Client: The target is the Rho GTPase-activating protein gacY from Dictyostelium discoideum: APLEDVINRPDNPGEIPVLFEKGIAYLSRRGLQVEGLFRLSGANSQIKSLRQGFDQGEDVDLEDVEDVHTVAGLLKLYLRELPSPLFPFDLYSSFIEISKGEQTKPQKVESLKLLLSLLPPANKALSKHLFKFLGKVIENSSVNKMNSVNLSIVFAPNLLKDKEGNVMDAVADAQFVNQVVQLILDNINILF

The starting antibody Fv is: VH: QVQLVQSGAEVKKPGSSVKVSCKASGGTFSDYAMNWVRQAPGQGLEWIGQIIPIFGTAYYNAKFQGRVTITVDKSTTTAYMELSSLRSEDTAVYFCARGPYYDFWSGYFDYWGQGTTVTVSS VL: DIQMTQSPSSLSASVGDRVTITCKASQDISSYVAWYQQKPGKAPKFLIYAASSLQSGVPDRFSGSGSGTDFTLTISSLQPEDFATYFCQQYDSYPYTFGQGTKLEIK

Consultant: Every structure and binding outcome here comes from computation, not from experiment.

Client: I'll number each chain sequentially, marking antibody residues HC (heavy) or LC (light) and leaving target residues unprefixed. What does HC Q50→W do?

Consultant: HC Q50, in CDR-H2, has no stable target contact. With tryptophan, predicted binding is greatly improved, making this the best design so far. The ring rests against L40 and probably buries hydrophobic surface that glutamine leaves exposed.

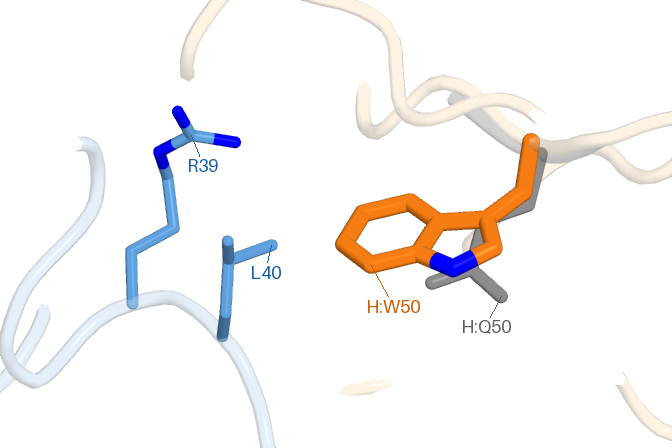
HC Q50→W beside R39 and L40, with the old side chain gray, the new one orange and target residues blue. Each close-up shows one of several predicted models, with close polar atoms joined by dashes; a bond that most other predictions lack is treated as absent in the text.

Client: What about HC W50→Q + HC Y59→W?

Consultant: Both old CDR-H2 rings lie against L40. The calculation strongly disfavors this variant. It yields no reliable pose, so contacts cannot explain the result.

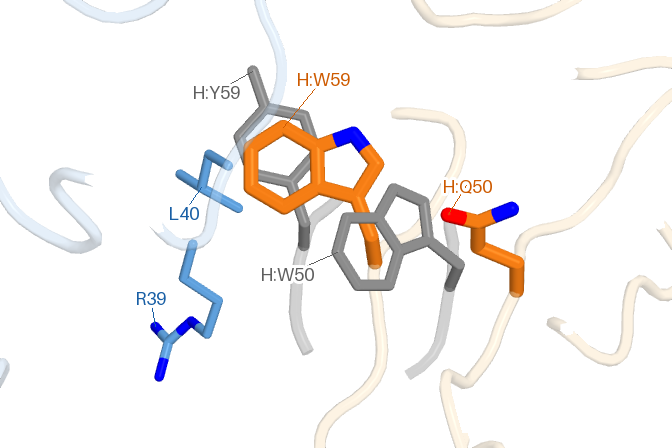
HC W50→Q + HC Y59→W, with R39 and L40.

Client: And HC W50→Q + HC Y59→N + LC S30→E?

Consultant: The same two rings go, along with a CDR-L1 serine touching S45. Predicted binding is probably reduced. HC N59 still meets L40, and LC E30 keeps S45 while forming a salt bridge with K48. That may not repay the L40 contact lost at HC position 50.

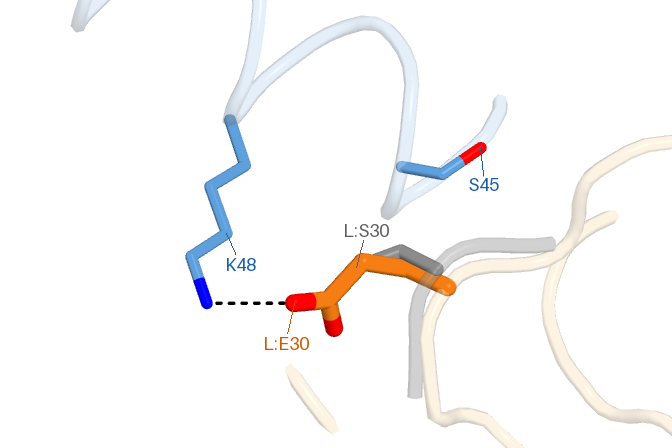
LC S30→E, with S45 and K48.

Client: How does HC W50→Q + HC Y59→N + HC Y108→P fare?

Consultant: Unlike the two rings on L40, HC Y108 in CDR-H3 has no lasting target contact. This combination is disfavored by the calculation. HC N59 only grazes L40, and the proline makes no stable contact. HC Y101 loses its hydrogen bond to the R39 backbone, and HC W105 trades K48 for R80, suggesting a shifted loop.

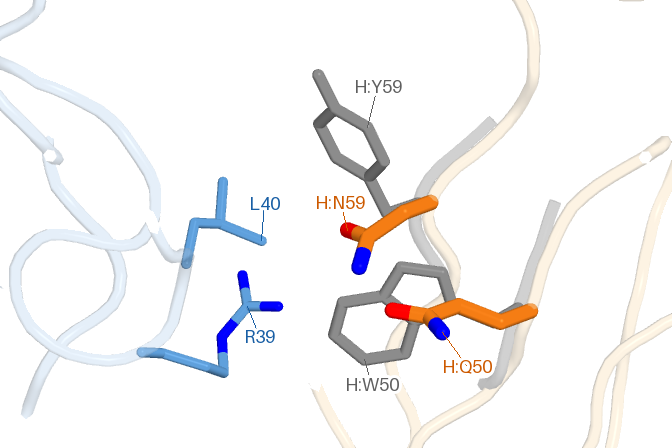
HC W50→Q + HC Y59→N, with R39 and L40.

Client: What happens with HC W50→Q + HC Y59→N + HC W105→D?

Consultant: Besides the rings on L40, this replaces a CDR-H3 tryptophan lying against N44, I47, K48 and L77. Predicted binding is essentially unchanged, so the HC W50 design stays. HC D105 forms a salt bridge with R80, and HC D103 gains one with K76. Charge pairing with this basic helix may offset the lost packing.

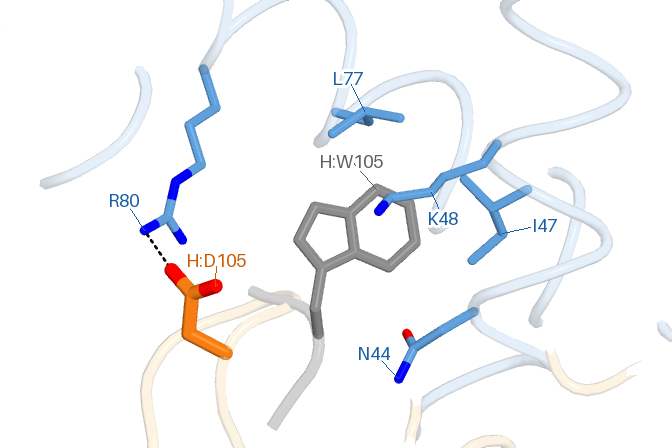
HC W105→D, with N44, I47, K48, L77 and R80.

Client: And HC W50→Q + HC Y59→N + HC W105→H?

Consultant: The same contacts are at stake, and here predicted binding is reduced. Histidine finds no stable partner, and HC Y101 loses its bond to R39, although HC D103 pairs with R80. Histidine seemingly supplies neither tryptophan's broad surface nor aspartate's negative charge.

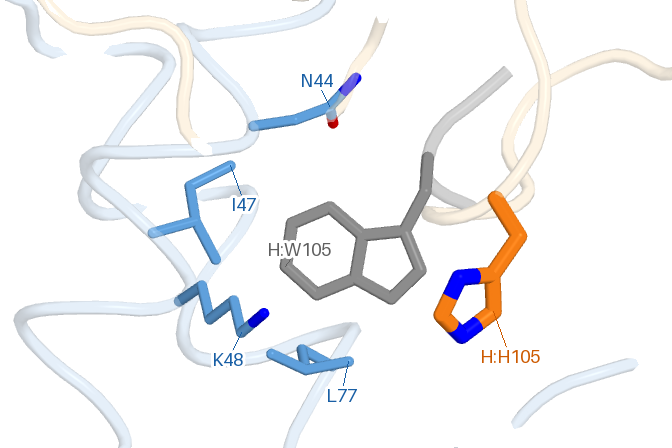
HC W105→H, with N44, I47, K48 and L77.

Client: What about HC W50→Q + HC Y59→N + HC S106→T?

Consultant: The two rings touch L40, while HC S106 in CDR-H3 just brushes N44. The calculation slightly favors this variant, which becomes the best design so far. HC N59 keeps the L40 contact, HC T106 makes a backbone hydrogen bond with N44, and HC D103 pairs with R80. Branched threonine may steady the loop, though its effect is not isolated.

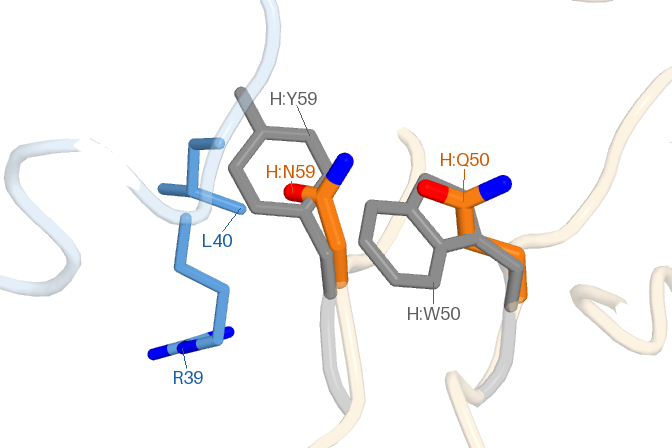
HC W50→Q + HC Y59→N, with R39 and L40.

Client: From there, what does HC Q50→E + HC T106→S do?

Consultant: The glutamine has no settled contact, and the threonine has that bond to N44. Predicted binding is reduced. Glutamate finds no partner, serine barely reaches N44, and the links from HC Y101 to R39 and HC D103 to R80 disappear. A looser loop or an unpaired charge could be responsible.

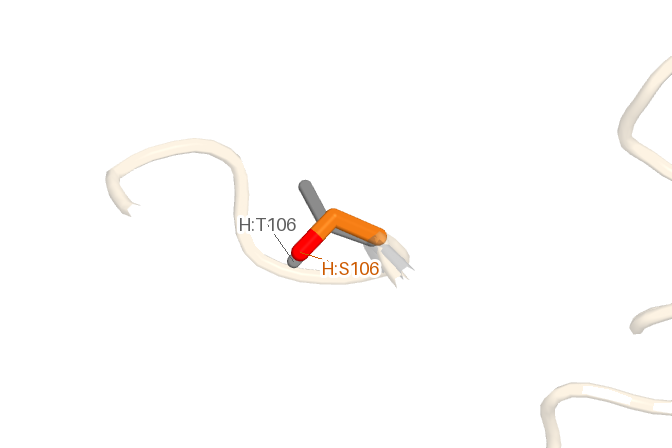
HC T106→S, with no target residue near enough to draw.

Client: How about HC D31→Y + HC F104→Y?

Consultant: HC D31 in CDR-H1 makes no regular contact, while HC F104 in CDR-H3 lies along K76, L77 and R80. The calculation disfavors the pair. HC Y31 reaches V171, and HC Y104 hydrogen-bonds with K76 and N44. However, HC N59 leaves L40, HC W105 leaves N44 and HC D103 loses R80, which may outweigh the gains.

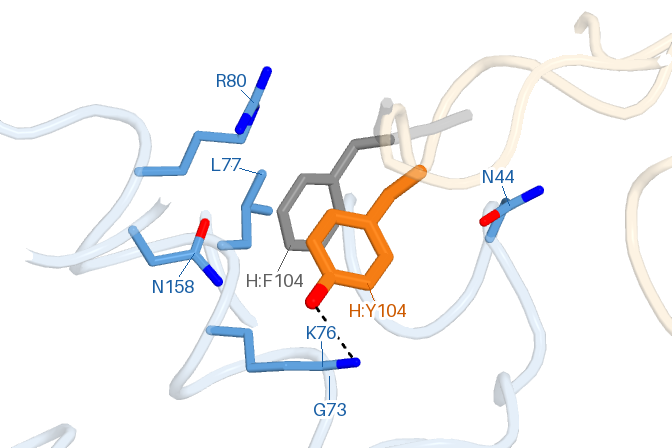
HC F104→Y, with target residues including N44, K76, L77 and R80.

Client: And HC T57→E + HC T106→S + LC S31→D + LC S93→R?

Consultant: HC T57 in CDR-H2 hydrogen-bonds to R39, and HC T106 to N44. LC S31 in CDR-L1 has no stable contact, and LC S93 in CDR-L3 touches A43. Predicted binding is improved, and all four substitutions enter the best design so far.

LC R93 keeps A43 and adds a hydrogen bond to S45, while LC D31 lightly touches the oppositely charged K48. HC E57 rests on R39 but sits near the like-charged E35. The LC gains plausibly outweigh that repulsion, the lost threonine bonds and the broken bridge from HC D103 to R80.

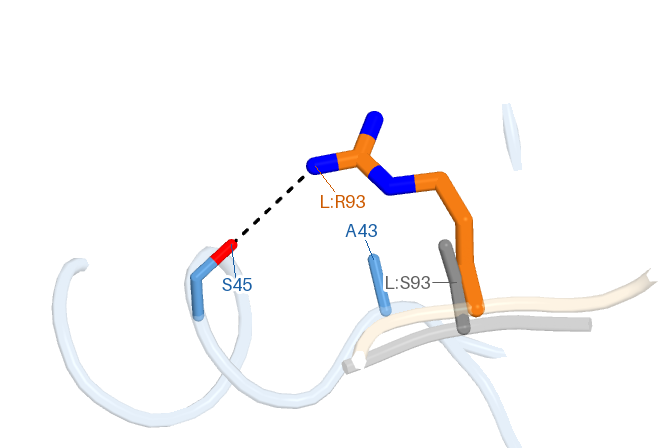
LC S93→R, with A43 and S45.

Client: What does HC D31→Y do alone?

Consultant: The aspartate has no consistent target partner, and replacing it leaves predicted binding about unchanged, so it is not carried forward. Tyrosine touches A174 and hydrogen-bonds to N178, but HC F104 loses R80 and HC W105 loses N44. Gains at the rim may be cancelled nearer the centre.

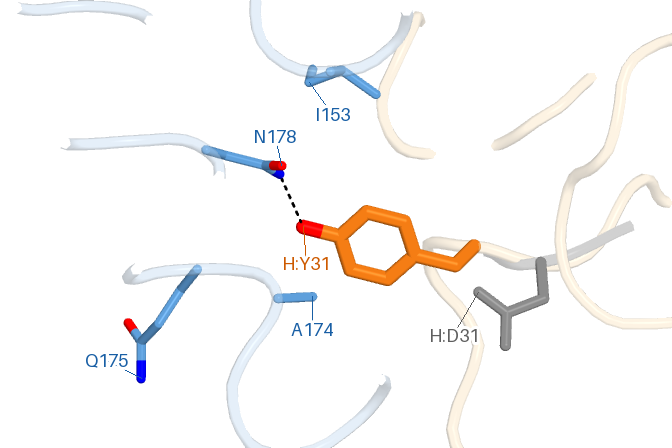
HC D31→Y, with I153, A174, Q175 and N178.

Client: And HC T28→I?

Consultant: This CDR-H1 threonine also lacks a stable contact. The calculation shows no real preference, so threonine stays. Isoleucine only skims V171, probably burying too little surface to matter.

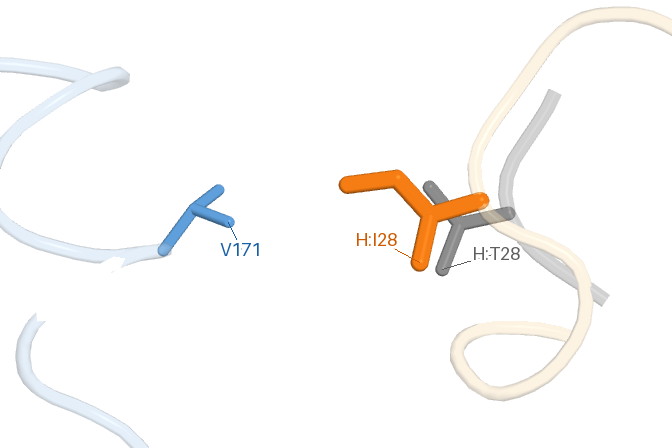
HC T28→I, with V171.

Client: What happens with LC D31→S + LC R93→S?

Consultant: The aspartate grazes K48, and the arginine engages A43 and S45. Restoring both serines reduces predicted binding. Of those contacts, only A43 survives. This supports a contribution from the LC pair, without showing which member matters more.

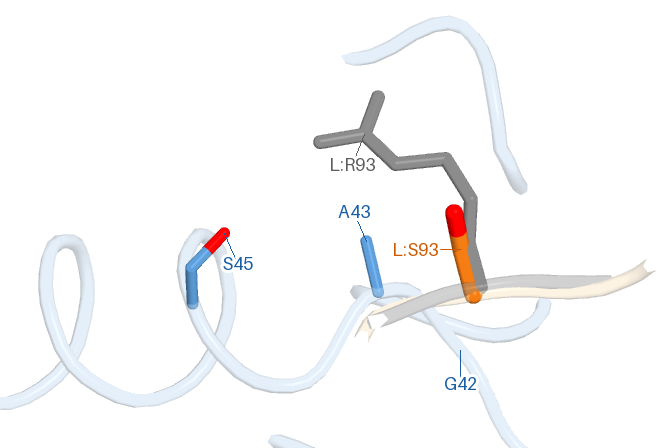
LC R93→S, with G42, A43 and S45.

Client: How does HC T28→I + HC Q50→Y + HC F104→T fare?

Consultant: Of the old residues, only HC F104 has firm contacts, with K76, L77 and R80. The variant is disfavored by the calculation. HC I28 meets V171, HC Y50 brushes L40, and HC T104 engages S41 and N44 instead. Leaving the K76 helix is a plausible cost, as is HC N59 losing L40 and LC Y94 losing S41.

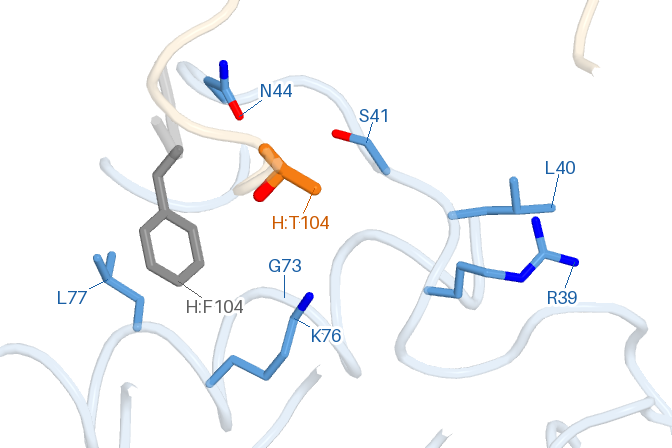
HC F104→T, with target residues including S41, N44, K76 and L77.

Client: What about HC D31→Y + HC F104→Y in the present background?

Consultant: Again the aspartate has no stable contact, and the phenylalanine touches K76, L77 and R80. This time predicted binding is roughly unchanged, and neither substitution is kept. HC Y31 reaches A174 and N178, HC Y104 hydrogen-bonds to R80, and LC D31 forms a salt bridge with K48, but HC W105 loses N44 and L77. The pair's effect apparently depends on the surrounding sequence.

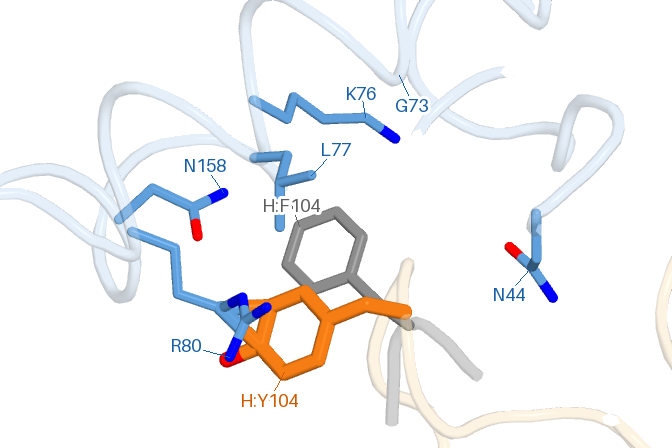
HC F104→Y, with target residues including K76, L77 and R80.

Client: Which design is best overall?

Consultant: The one carrying HC T57→E + HC Y59→N + LC S31→D + LC S93→R. Its predicted binding is greatly improved over the start, and its interface is modelled with confidence.

Its sequence is: VH: QVQLVQSGAEVKKPGSSVKVSCKASGGTFSDYAMNWVRQAPGQGLEWIGQIIPIFGEANYNAKFQGRVTITVDKSTTTAYMELSSLRSEDTAVYFCARGPYYDFWSGYFDYWGQGTTVTVSS VL: DIQMTQSPSSLSASVGDRVTITCKASQDISDYVAWYQQKPGKAPKFLIYAASSLQSGVPDRFSGSGSGTDFTLTISSLQPEDFATYFCQQYDRYPYTFGQGTKLEIK

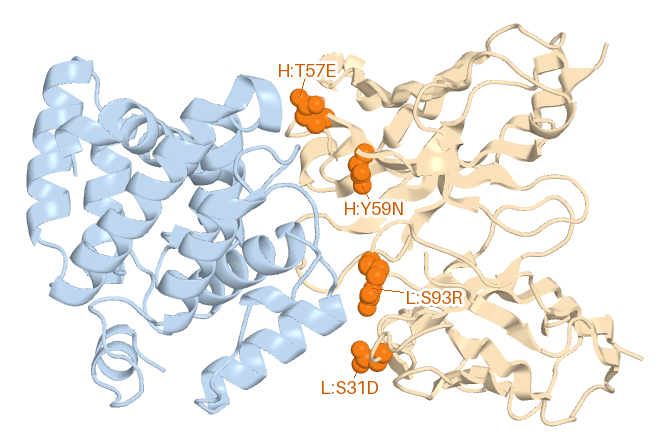
The final complex, with the target pale blue, the binder pale orange and side chains that differ from the start as orange spheres.

Client: So what does this target want from a binder?

Consultant: The predictions favor aromatic packing on two patches: HC F55 against R39, N150, I153 and V154, helped by HC I54, and HC F104 with HC W105 around L77. The first two are never varied, so their role is inferred from contacts. Aspartate appears tolerated at HC position 105, where it pairs with R80. At L40, tryptophan at HC position 50 is strongly favored in the starting background, although the best design meets L40 with HC N59 and LC Y94.

Between the patches, the predictions favor hydrogen bonds: HC Y101 to the R39 backbone, and LC Y91, LC D92 and LC R93 to the N44–S45 segment, with acidic LC D31 near K48.

They disfavor the combinations containing HC W59, HC P108, HC H105, HC T104 or HC E50, though none of these is tested alone. Extra CDR-H1 contacts around V171 to N178 bring no predicted gain.